The target is deoxyuridine 5'-triphosphate nucleotidohydrolase from Xanthomonas oryzae pv. oryzae.

Target sequence: MSTPTQSLQVKLLDPRFGDLWPLPAYATESSAGMDLRAALEAPMTLQPGDAALIPSGIAIHLADPQLCAVILPRSGLGHRHGIVLGNGTGLIDADYQGPLLISTWNRGREAFTIEPGDRIAQLVILPIVRAGLQVVDTFVDSARGAGGFGHTGVR

Starting nanobody, numbered sequentially rather than by an antibody scheme: QLQLVESGGGLVQAGGSLRLSCTASGSALAMGWFRQGPGKEREFVASISRSGSSTYYVDSVKGRFTISRDNAKNTLYLQMNSLKSEDTAVYYCAAVTPGSTFPFEHWGKGTRVTVSS

Co-folded model of the target and the binder:
Amino acid sequence: MSTPTQSLQVKLLDPRFGDLWPLPAYATESSAGMDLRAALEAPMTLQPGDAALIPSGIAIHLADPQLCAVILPRSGLGHRHGIVLGNGTGLIDADYQGPLLISTWNRGREAFTIEPGDRIAQLVILPIVRAGLQVVDTFVDSARGAGGFGHTGVR
Amino acid sequence: QLQLVESGGGLVQAGGSLRLSCTASGSALAMGWFRQGPGKEREFVASISRSGSSTYYVDSVKGRFTISRDNAKNTLYLQMNSLKSEDTAVYYCAAVTPGSTFPFEHWGKGTRVTVSS
């Protein structure tokens, strides 16, 4: 971790962090996410089609309503083993302070064993913009919007 | 969409037992129990995999609580034995579905458990 730009409050819920496991961190300067580890006491085998809630061993508090966090799958697990998040994407609001749980779903054809401490998901912190709605009947055409894409042009 | 209805809470003396149930209106992936004690944050208690083959418990309830599910009835259970005053809380059933944007988007209204003396 070489260039952190946003402080993140984290509560370590599992004593293995700082001993057997490093604190969550970005793998490289260019990494968008921090790996989340399976805070399991023993190996867990997911049969094809099975899904489980796996504790990450941490809780976070973003506090800033201009931020959210997302839990995303690790690409290697999804592509090679069919291990995905059961809920697709885990969205975490700024005021959430509970433990981060990773819904893990085996959509592959073979059993997959998760060991304690395995990196099974990633956590990404995102800036967001809260929208105020302006209800309209039509949109004003843009010079580029419809002309660049699609079969329908300007709607 | 998915509705969860808890039952089985009540008043019980320390050392006693209770069994909580949660009936879902449809199938779910993983399911779990959370609880919220007076003046405390909601905390995770236990979870069970879709098939029922894998379970996980927080340390404070290991050996005393048993989570199970009956997928034919879309029902989740929590058998609570050797109850302690610290177990006093509202217990919430939670479920994950494929379309959820949060780890748990579907929650029940909770069932109150009070452990006396």

Every structure and outcome here reflects a computer prediction of the interface, and none was measured in a lab.

## Step 1: S49W

S49W, in the nanobody's second binding loop (CDR2), scores below the starting design, which serves as the reference until something beats it. The serine hydrogen-bonds to target D50 and rests against target A52. With tryptophan there, the binder can't be placed reliably. Losing the hydroxyl and forcing a large ring into a close polar contact could both contribute.

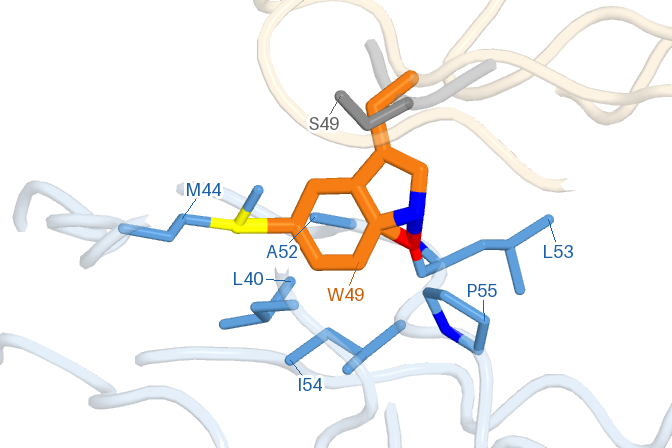
S49W near target L40, M44, A52, L53 and P55, with the old binder laid onto the new pose, the old side chain gray, the new one orange and target residues blue. Throughout, dashed lines are the polar contacts of just the one model drawn; the description keeps to bonds found in a majority of the models.

## Step 2: S47F

At the base of CDR2, S47F is expected to reduce affinity. Binder S47 lies against target L53 and hydrogen-bonds to its backbone. Phenylalanine's side chain can't make that bond and needs far more room. That is a plausible cause, though the new pose is too uncertain to confirm it.

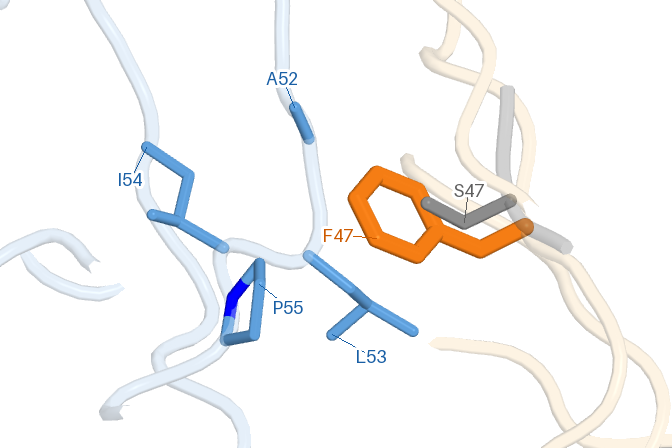
S47F beside target A52, L53, I54 and P55.

## Step 3: L29D, V96F, P98F and P103N

L29D in the first loop (CDR1) comes with V96F, P98F and P103N in the third (CDR3), and the combination is inferior by the score. In the reference, binder L29 touches target A51, G86 and W105, V96 meets target L53 and S103, and P98 leans on target W105. Binder P103 only grazes the surface. With four simultaneous changes and no trustworthy new pose, none can be singled out.

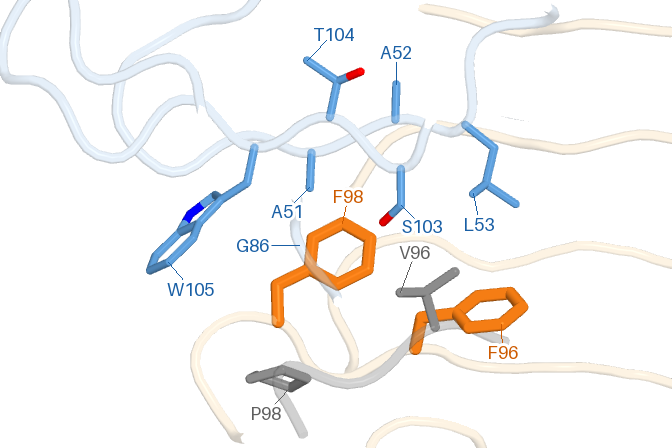
P98F and V96F among target residues including L53, G86, S103 and W105.

## Step 4: S100Y

The CDR3 change S100Y scores below the reference. The serine only brushes target N87, G88 and T89, so a larger residue might seem an easy way to add contact. Yet the tyrosine variant has no dependable pose, and the faint original contacts don't explain why.

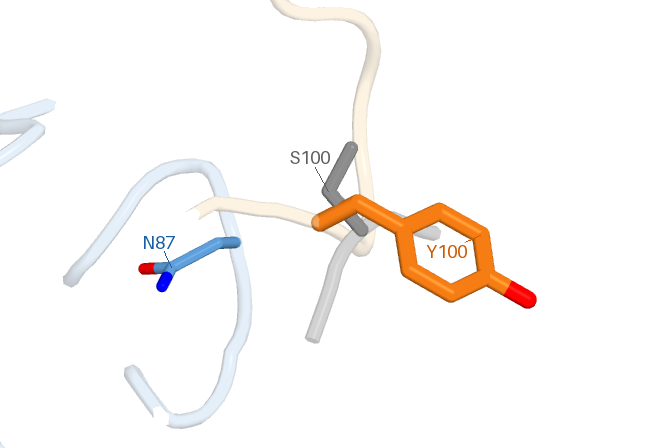
S100Y alongside target N87.

## Step 5: F102R

F102R, further along CDR3, scores about level with the reference and is not kept. The phenylalanine sits against target L91 and D93. Arginine could in principle pair with that aspartate, but the prediction is too uncertain to show a salt bridge.

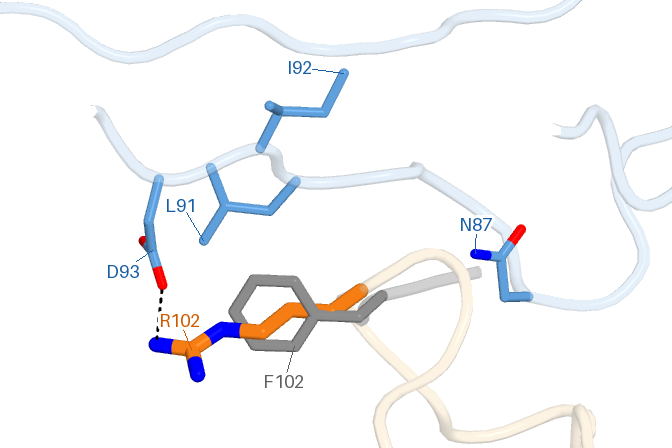
F102R with target N87, L91, I92 and D93.

## Step 6: T97G

Removing a CDR3 side chain with T97G is expected to reduce affinity. The threonine makes only glancing contact with target G86 and N87, and the glycine variant's placement is unclear. Since there is little contact to lose, the cost may come from a more flexible loop.

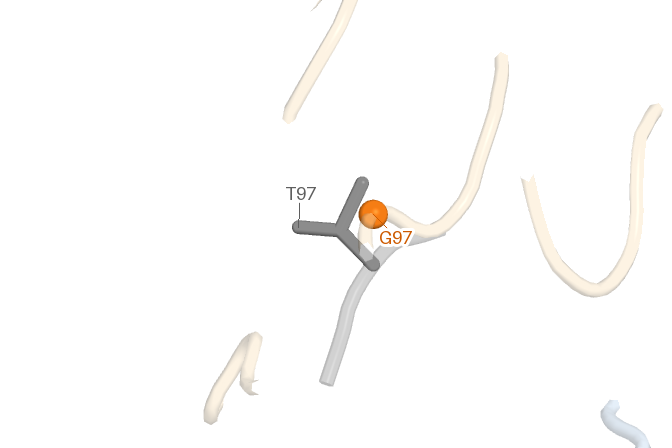
T97G with the old binder laid onto the new pose and no target residue close enough to draw.

## Step 7: P98L

With P98L in CDR3, the score is essentially unchanged, so the reference stays. Proline rests on target W105, whereas leucine just skims target G86. Elsewhere, binder L29 loses target A51 and W105, and binder S47 stops packing against target L53. In exchange, binder F34 and F44 reach target P99 and P55, and binder S54 bonds to the backbone of target T45. The gains and losses may simply cancel.

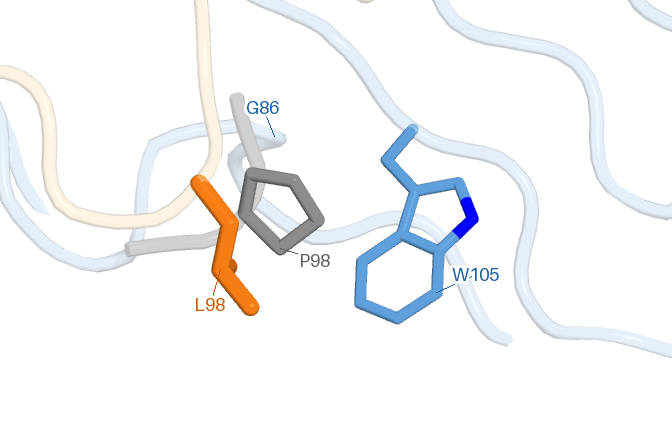
P98L near target G86 and W105.

## Step 8: A30M

A30M in CDR1 is inferior by the score. Alanine's methyl group fits against target A52 and L53, while the methionine version yields no convincing complex. The loop probably lies too close to this target strand to take a long side chain.

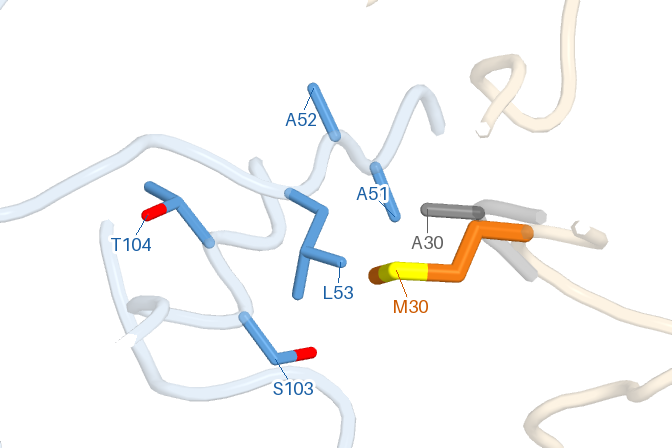
A30M with target A51, A52, L53, S103 and T104.

## Step 9: V96M

Near the start of CDR3, V96M scores below the reference. Valine contacts target L53 and S103. Methionine is also hydrophobic, but it leaves the pose in doubt, which suggests that shape or rigidity matters here as well as greasiness.

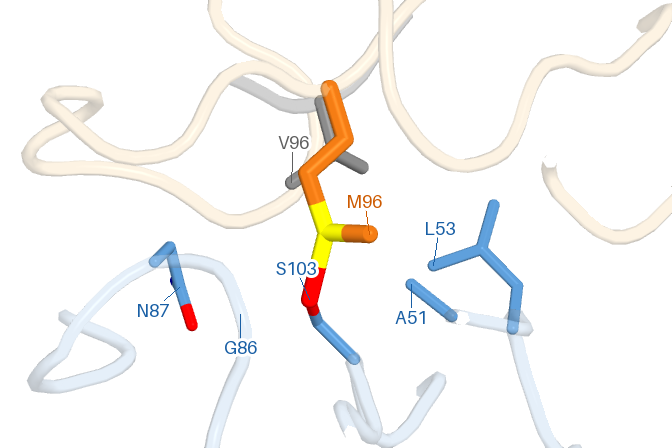
V96M among target A51, L53, G86, N87 and S103.

## Step 10: V96F

On its own, V96F is expected to leave affinity about where it is, and it is not carried forward. The pose is too unreliable to say whether the ring keeps valine's contacts with target L53 and S103. Still, phenylalanine is larger than methionine and does no evident harm to the score, so bulk alone is unlikely to explain step 9.

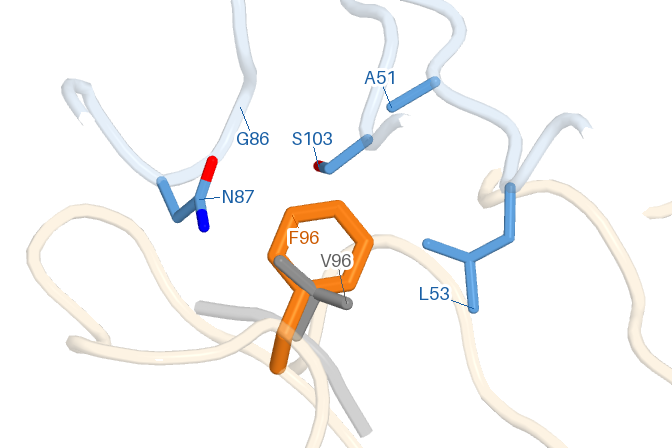
V96F among target A51, L53, G86, N87 and S103.

## Step 11: V96K, F102R, F104Y and E105Q

Together, the CDR3 changes V96K, F102R, F104Y and E105Q are expected to reduce affinity. In the reference, the first three positions cover a largely hydrophobic surface that includes target L53, L91 and L101, while binder E105 has no steady partner. Putting charged and polar groups against those leucines may be costly, but there is no credible new pose to help divide the blame.

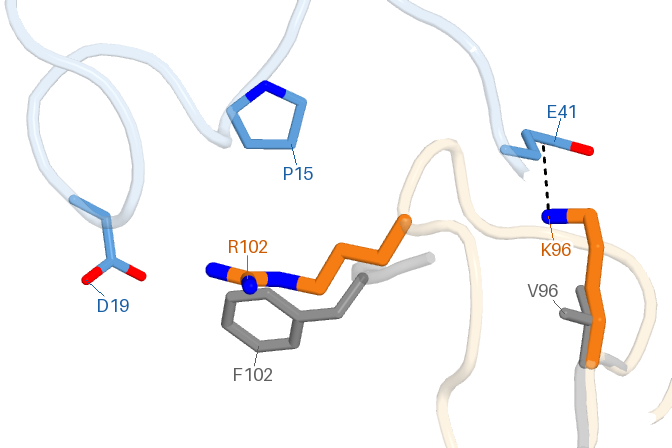
F102R and V96K with target P15, D19 and E41, the old binder laid onto the new pose.

## Step 12: V96F, F102Y, P103N and F104I

Another CDR3 set, V96F, F102Y, P103N and F104I, scores above the starting design and becomes the reference.

Binder F96 keeps target L53 and S103 and adds target N87. Binder Y102 stays on target L91, gives up target D93 and uses its backbone to hydrogen-bond to target N87. Binder I104 retains target L101 but not L53. Where proline hardly made contact, binder N103 now pairs backbone to backbone with target L91, and both touches target L101 and bonds to its backbone.

Proline has no backbone NH to donate, so replacing it is an appealing explanation, though the gain belongs to the set as a whole.

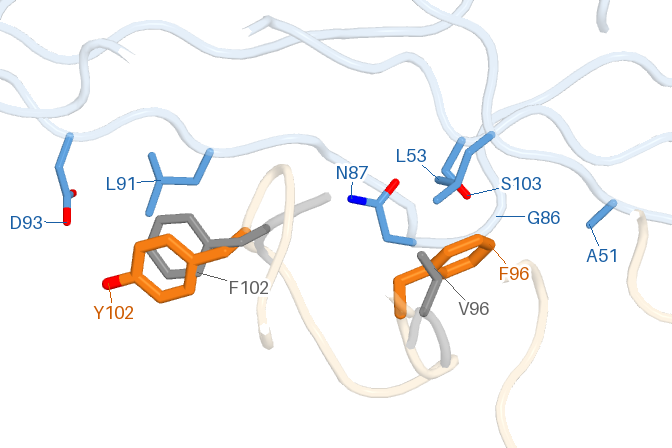
F102Y and V96F with target residues including L53, N87, L91, D93 and S103.

## Step 13: N103Q

Lengthening the new amide side chain with N103Q is expected to enhance affinity, and the change is kept. Glutamine preserves the hydrogen bonds to the backbones of target L91 and L101. Its packing extends beyond target L101 to I71, G90, I92 and L100, so the extra methylene may help it fill this recess.

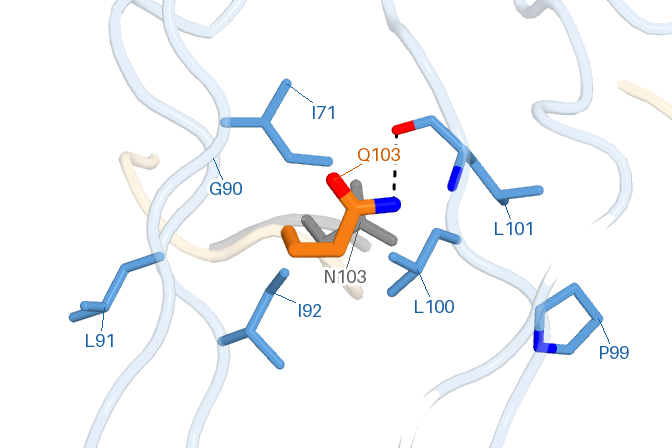
N103Q surrounded by target I71, G90, L91, I92, P99, L100 and L101.

## Step 14: A30M

Tried with the remodelled CDR3, A30M scores below the reference. Methionine trades alanine's contacts with target A52 and L53 for target S103, and the pose shifts. CDR3 picks up contacts with target N87 and L91, but binder F34 loses target L53 and L101, and binder L29 loses target G86. As in step 8, a small residue seems to let the binder sit better.

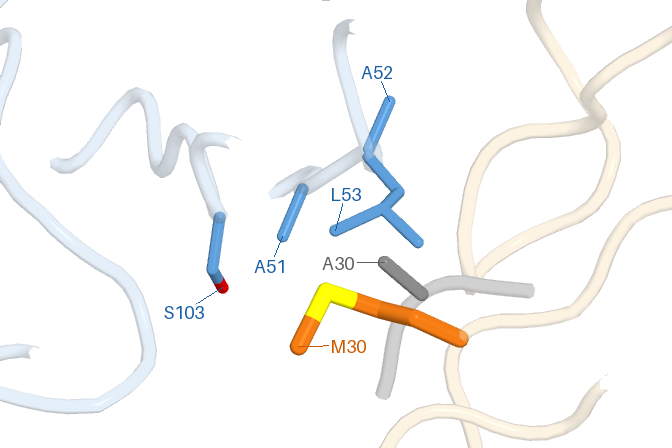
A30M beside target A51, A52, L53 and S103.

## Step 15: S54T

S54T in CDR2 is slightly superior by the score and joins the reference. Both serine and threonine hydrogen-bond to the backbone of target T45. The new contact is nearby, a bond from binder Y56 to the backbone of target A42. Threonine's branched side chain may steady this stretch while preserving the hydroxyl.

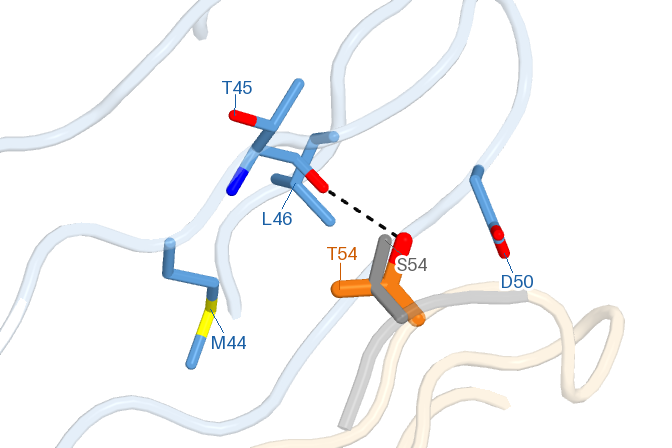
S54T near target M44, T45, L46 and D50.

## Step 16: Q103N

Going back to asparagine with Q103N makes little difference to the score, so glutamine stays. Both residues bond to the backbones of target L91 and L101 and touch target G90, I92 and L100. Asparagine packs against target I71 in place of L101. This tempers step 13: glutamine's advantage seems to depend on context, and the shared hydrogen bonds may matter more than length.

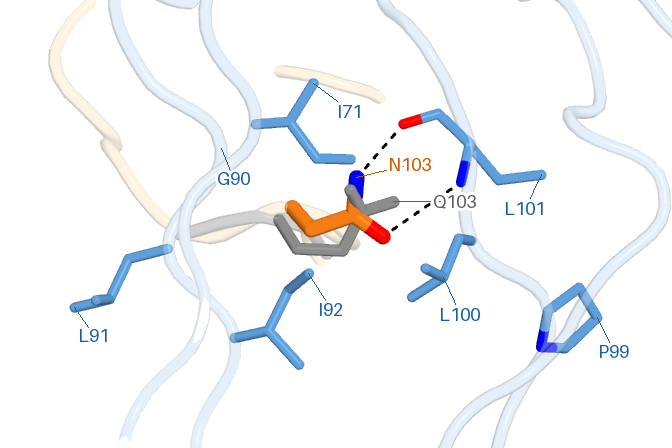
Q103N surrounded by target I71, G90, L91, I92, P99, L100 and L101.

## Step 17: S47V

S47V, at the base of CDR2, is inferior to the reference by the score. Valine touches target L53 but loses serine's hydrogen bond to its backbone, and several contacts elsewhere rearrange. With both valine and phenylalanine costly here, the likely lesson is that this position needs its small hydroxyl side chain, even beside a leucine.

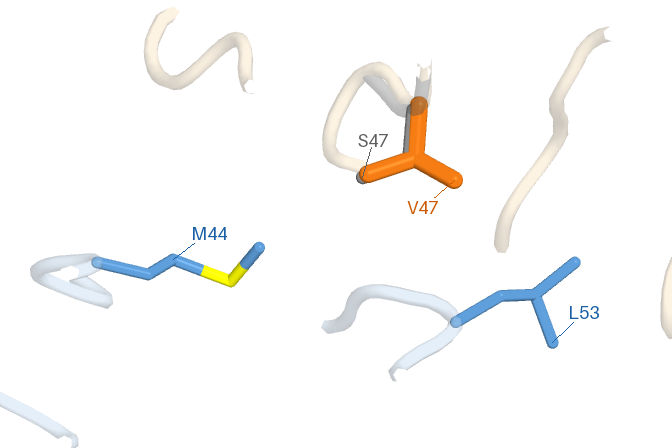
S47V next to target M44 and L53.

## Step 18: L29D

L29D alone, in CDR1, is expected to enhance affinity by a large margin and gives a new reference. Leucine lies against target G86, whereas aspartate only grazes target A51 and G86. Elsewhere, binder R50 gains contact with target A51, and binder F96 with target I102.

These modest differences don't explain so large a gain, though a short, charged residue may suit a position with little to bury. The same change was part of the losing set in step 3, a reminder that a group's outcome need not apply to each member.

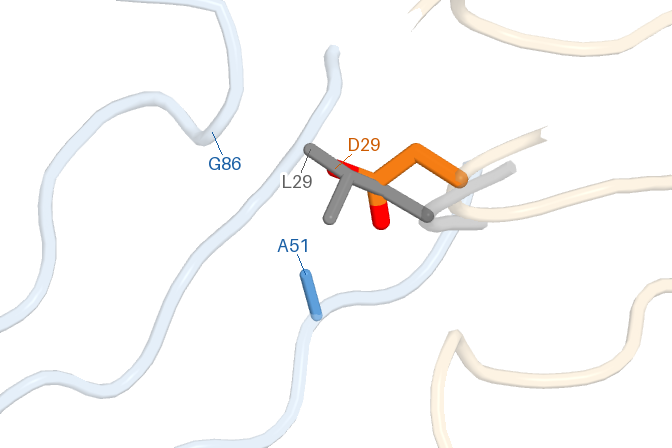
L29D near target A51 and G86.

## Step 19: G32V, F96T, S100N and T101S

G32V, just after CDR1, combined with F96T, S100N and T101S in CDR3, scores below the reference and is dropped. Binder V32 makes firmer contact with target L53 than glycine does. Binder N100 still only brushes target N87, and S101 keeps the backbone pairing with target L91. The clearest loss is at binder position 96, where threonine holds on to target L53 but gives up N87, L101, I102 and S103. The missing ring is the leading suspect, although this step doesn't isolate it.

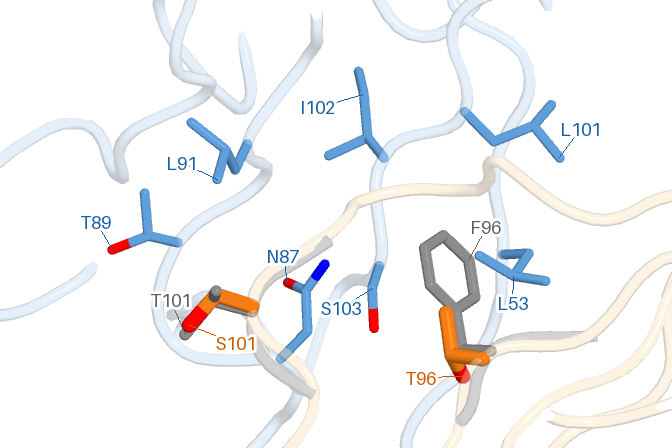
F96T and T101S with target L53, N87, T89, L91, L101, I102 and S103.

## The resulting design

The best design is the one from step 18, which scores far above the start and has a confidently predicted interface. It carries L29D, S54T, V96F, F102Y, P103Q and F104I.

Final sequence: QLQLVESGGGLVQAGGSLRLSCTASGSADAMGWFRQGPGKEREFVASISRSGSTTYYVDSVKGRFTISRDNAKNTLYLQMNSLKSEDTAVYYCAAFTPGSTYQIEHWGKGTRVTVSS

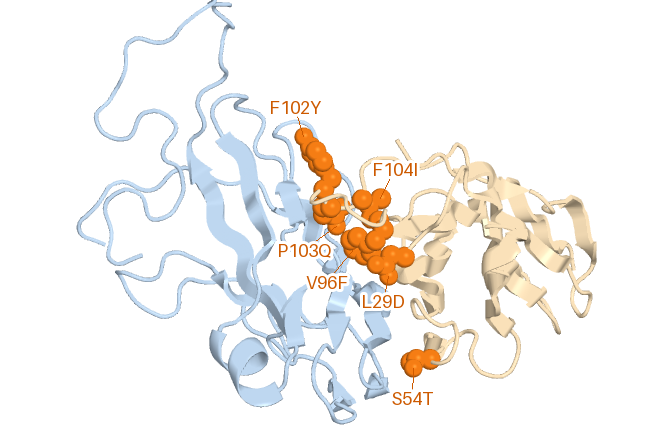
The whole final complex, with the target pale blue, the binder pale orange and side chains that differ from the start as orange spheres.

## What this target wants

The predictions favor hydrophobic cover for target L53 and L101, supplied by binder A30, F34, F44, F96, I104 and W107. Position 30 does better small. At position 96, phenylalanine makes broad contact in the remodelled CDR3, though it brings no gain alone.

They also favor hydrogen bonds to the target's exposed backbone. Binder T101 and Q103 pair with the main chain of target L91, while binder Y102 lies against that leucine. An amide at binder position 103, either glutamine or asparagine, reaches the backbone of target L101.

Around CDR2, small hydroxyl residues carry much of the modelled interface. Binder S47 and T54 bond to the backbones of target L53 and T45, and binder S49, S51 and S53 gather around target D50. Binder R50 and Y56 add further bonds to the target's backbone, and binder E41 forms a salt bridge with target K11. At binder position 29, aspartate is strongly preferred to leucine despite making little contact.

The binder changes to avoid, by these predictions, are bulky residues at 30, 49 and 100, hydrophobic replacements for S47, methionine at 96 and glycine at 97. Lysine and threonine at 96 are also suspect, though each appears only alongside other changes.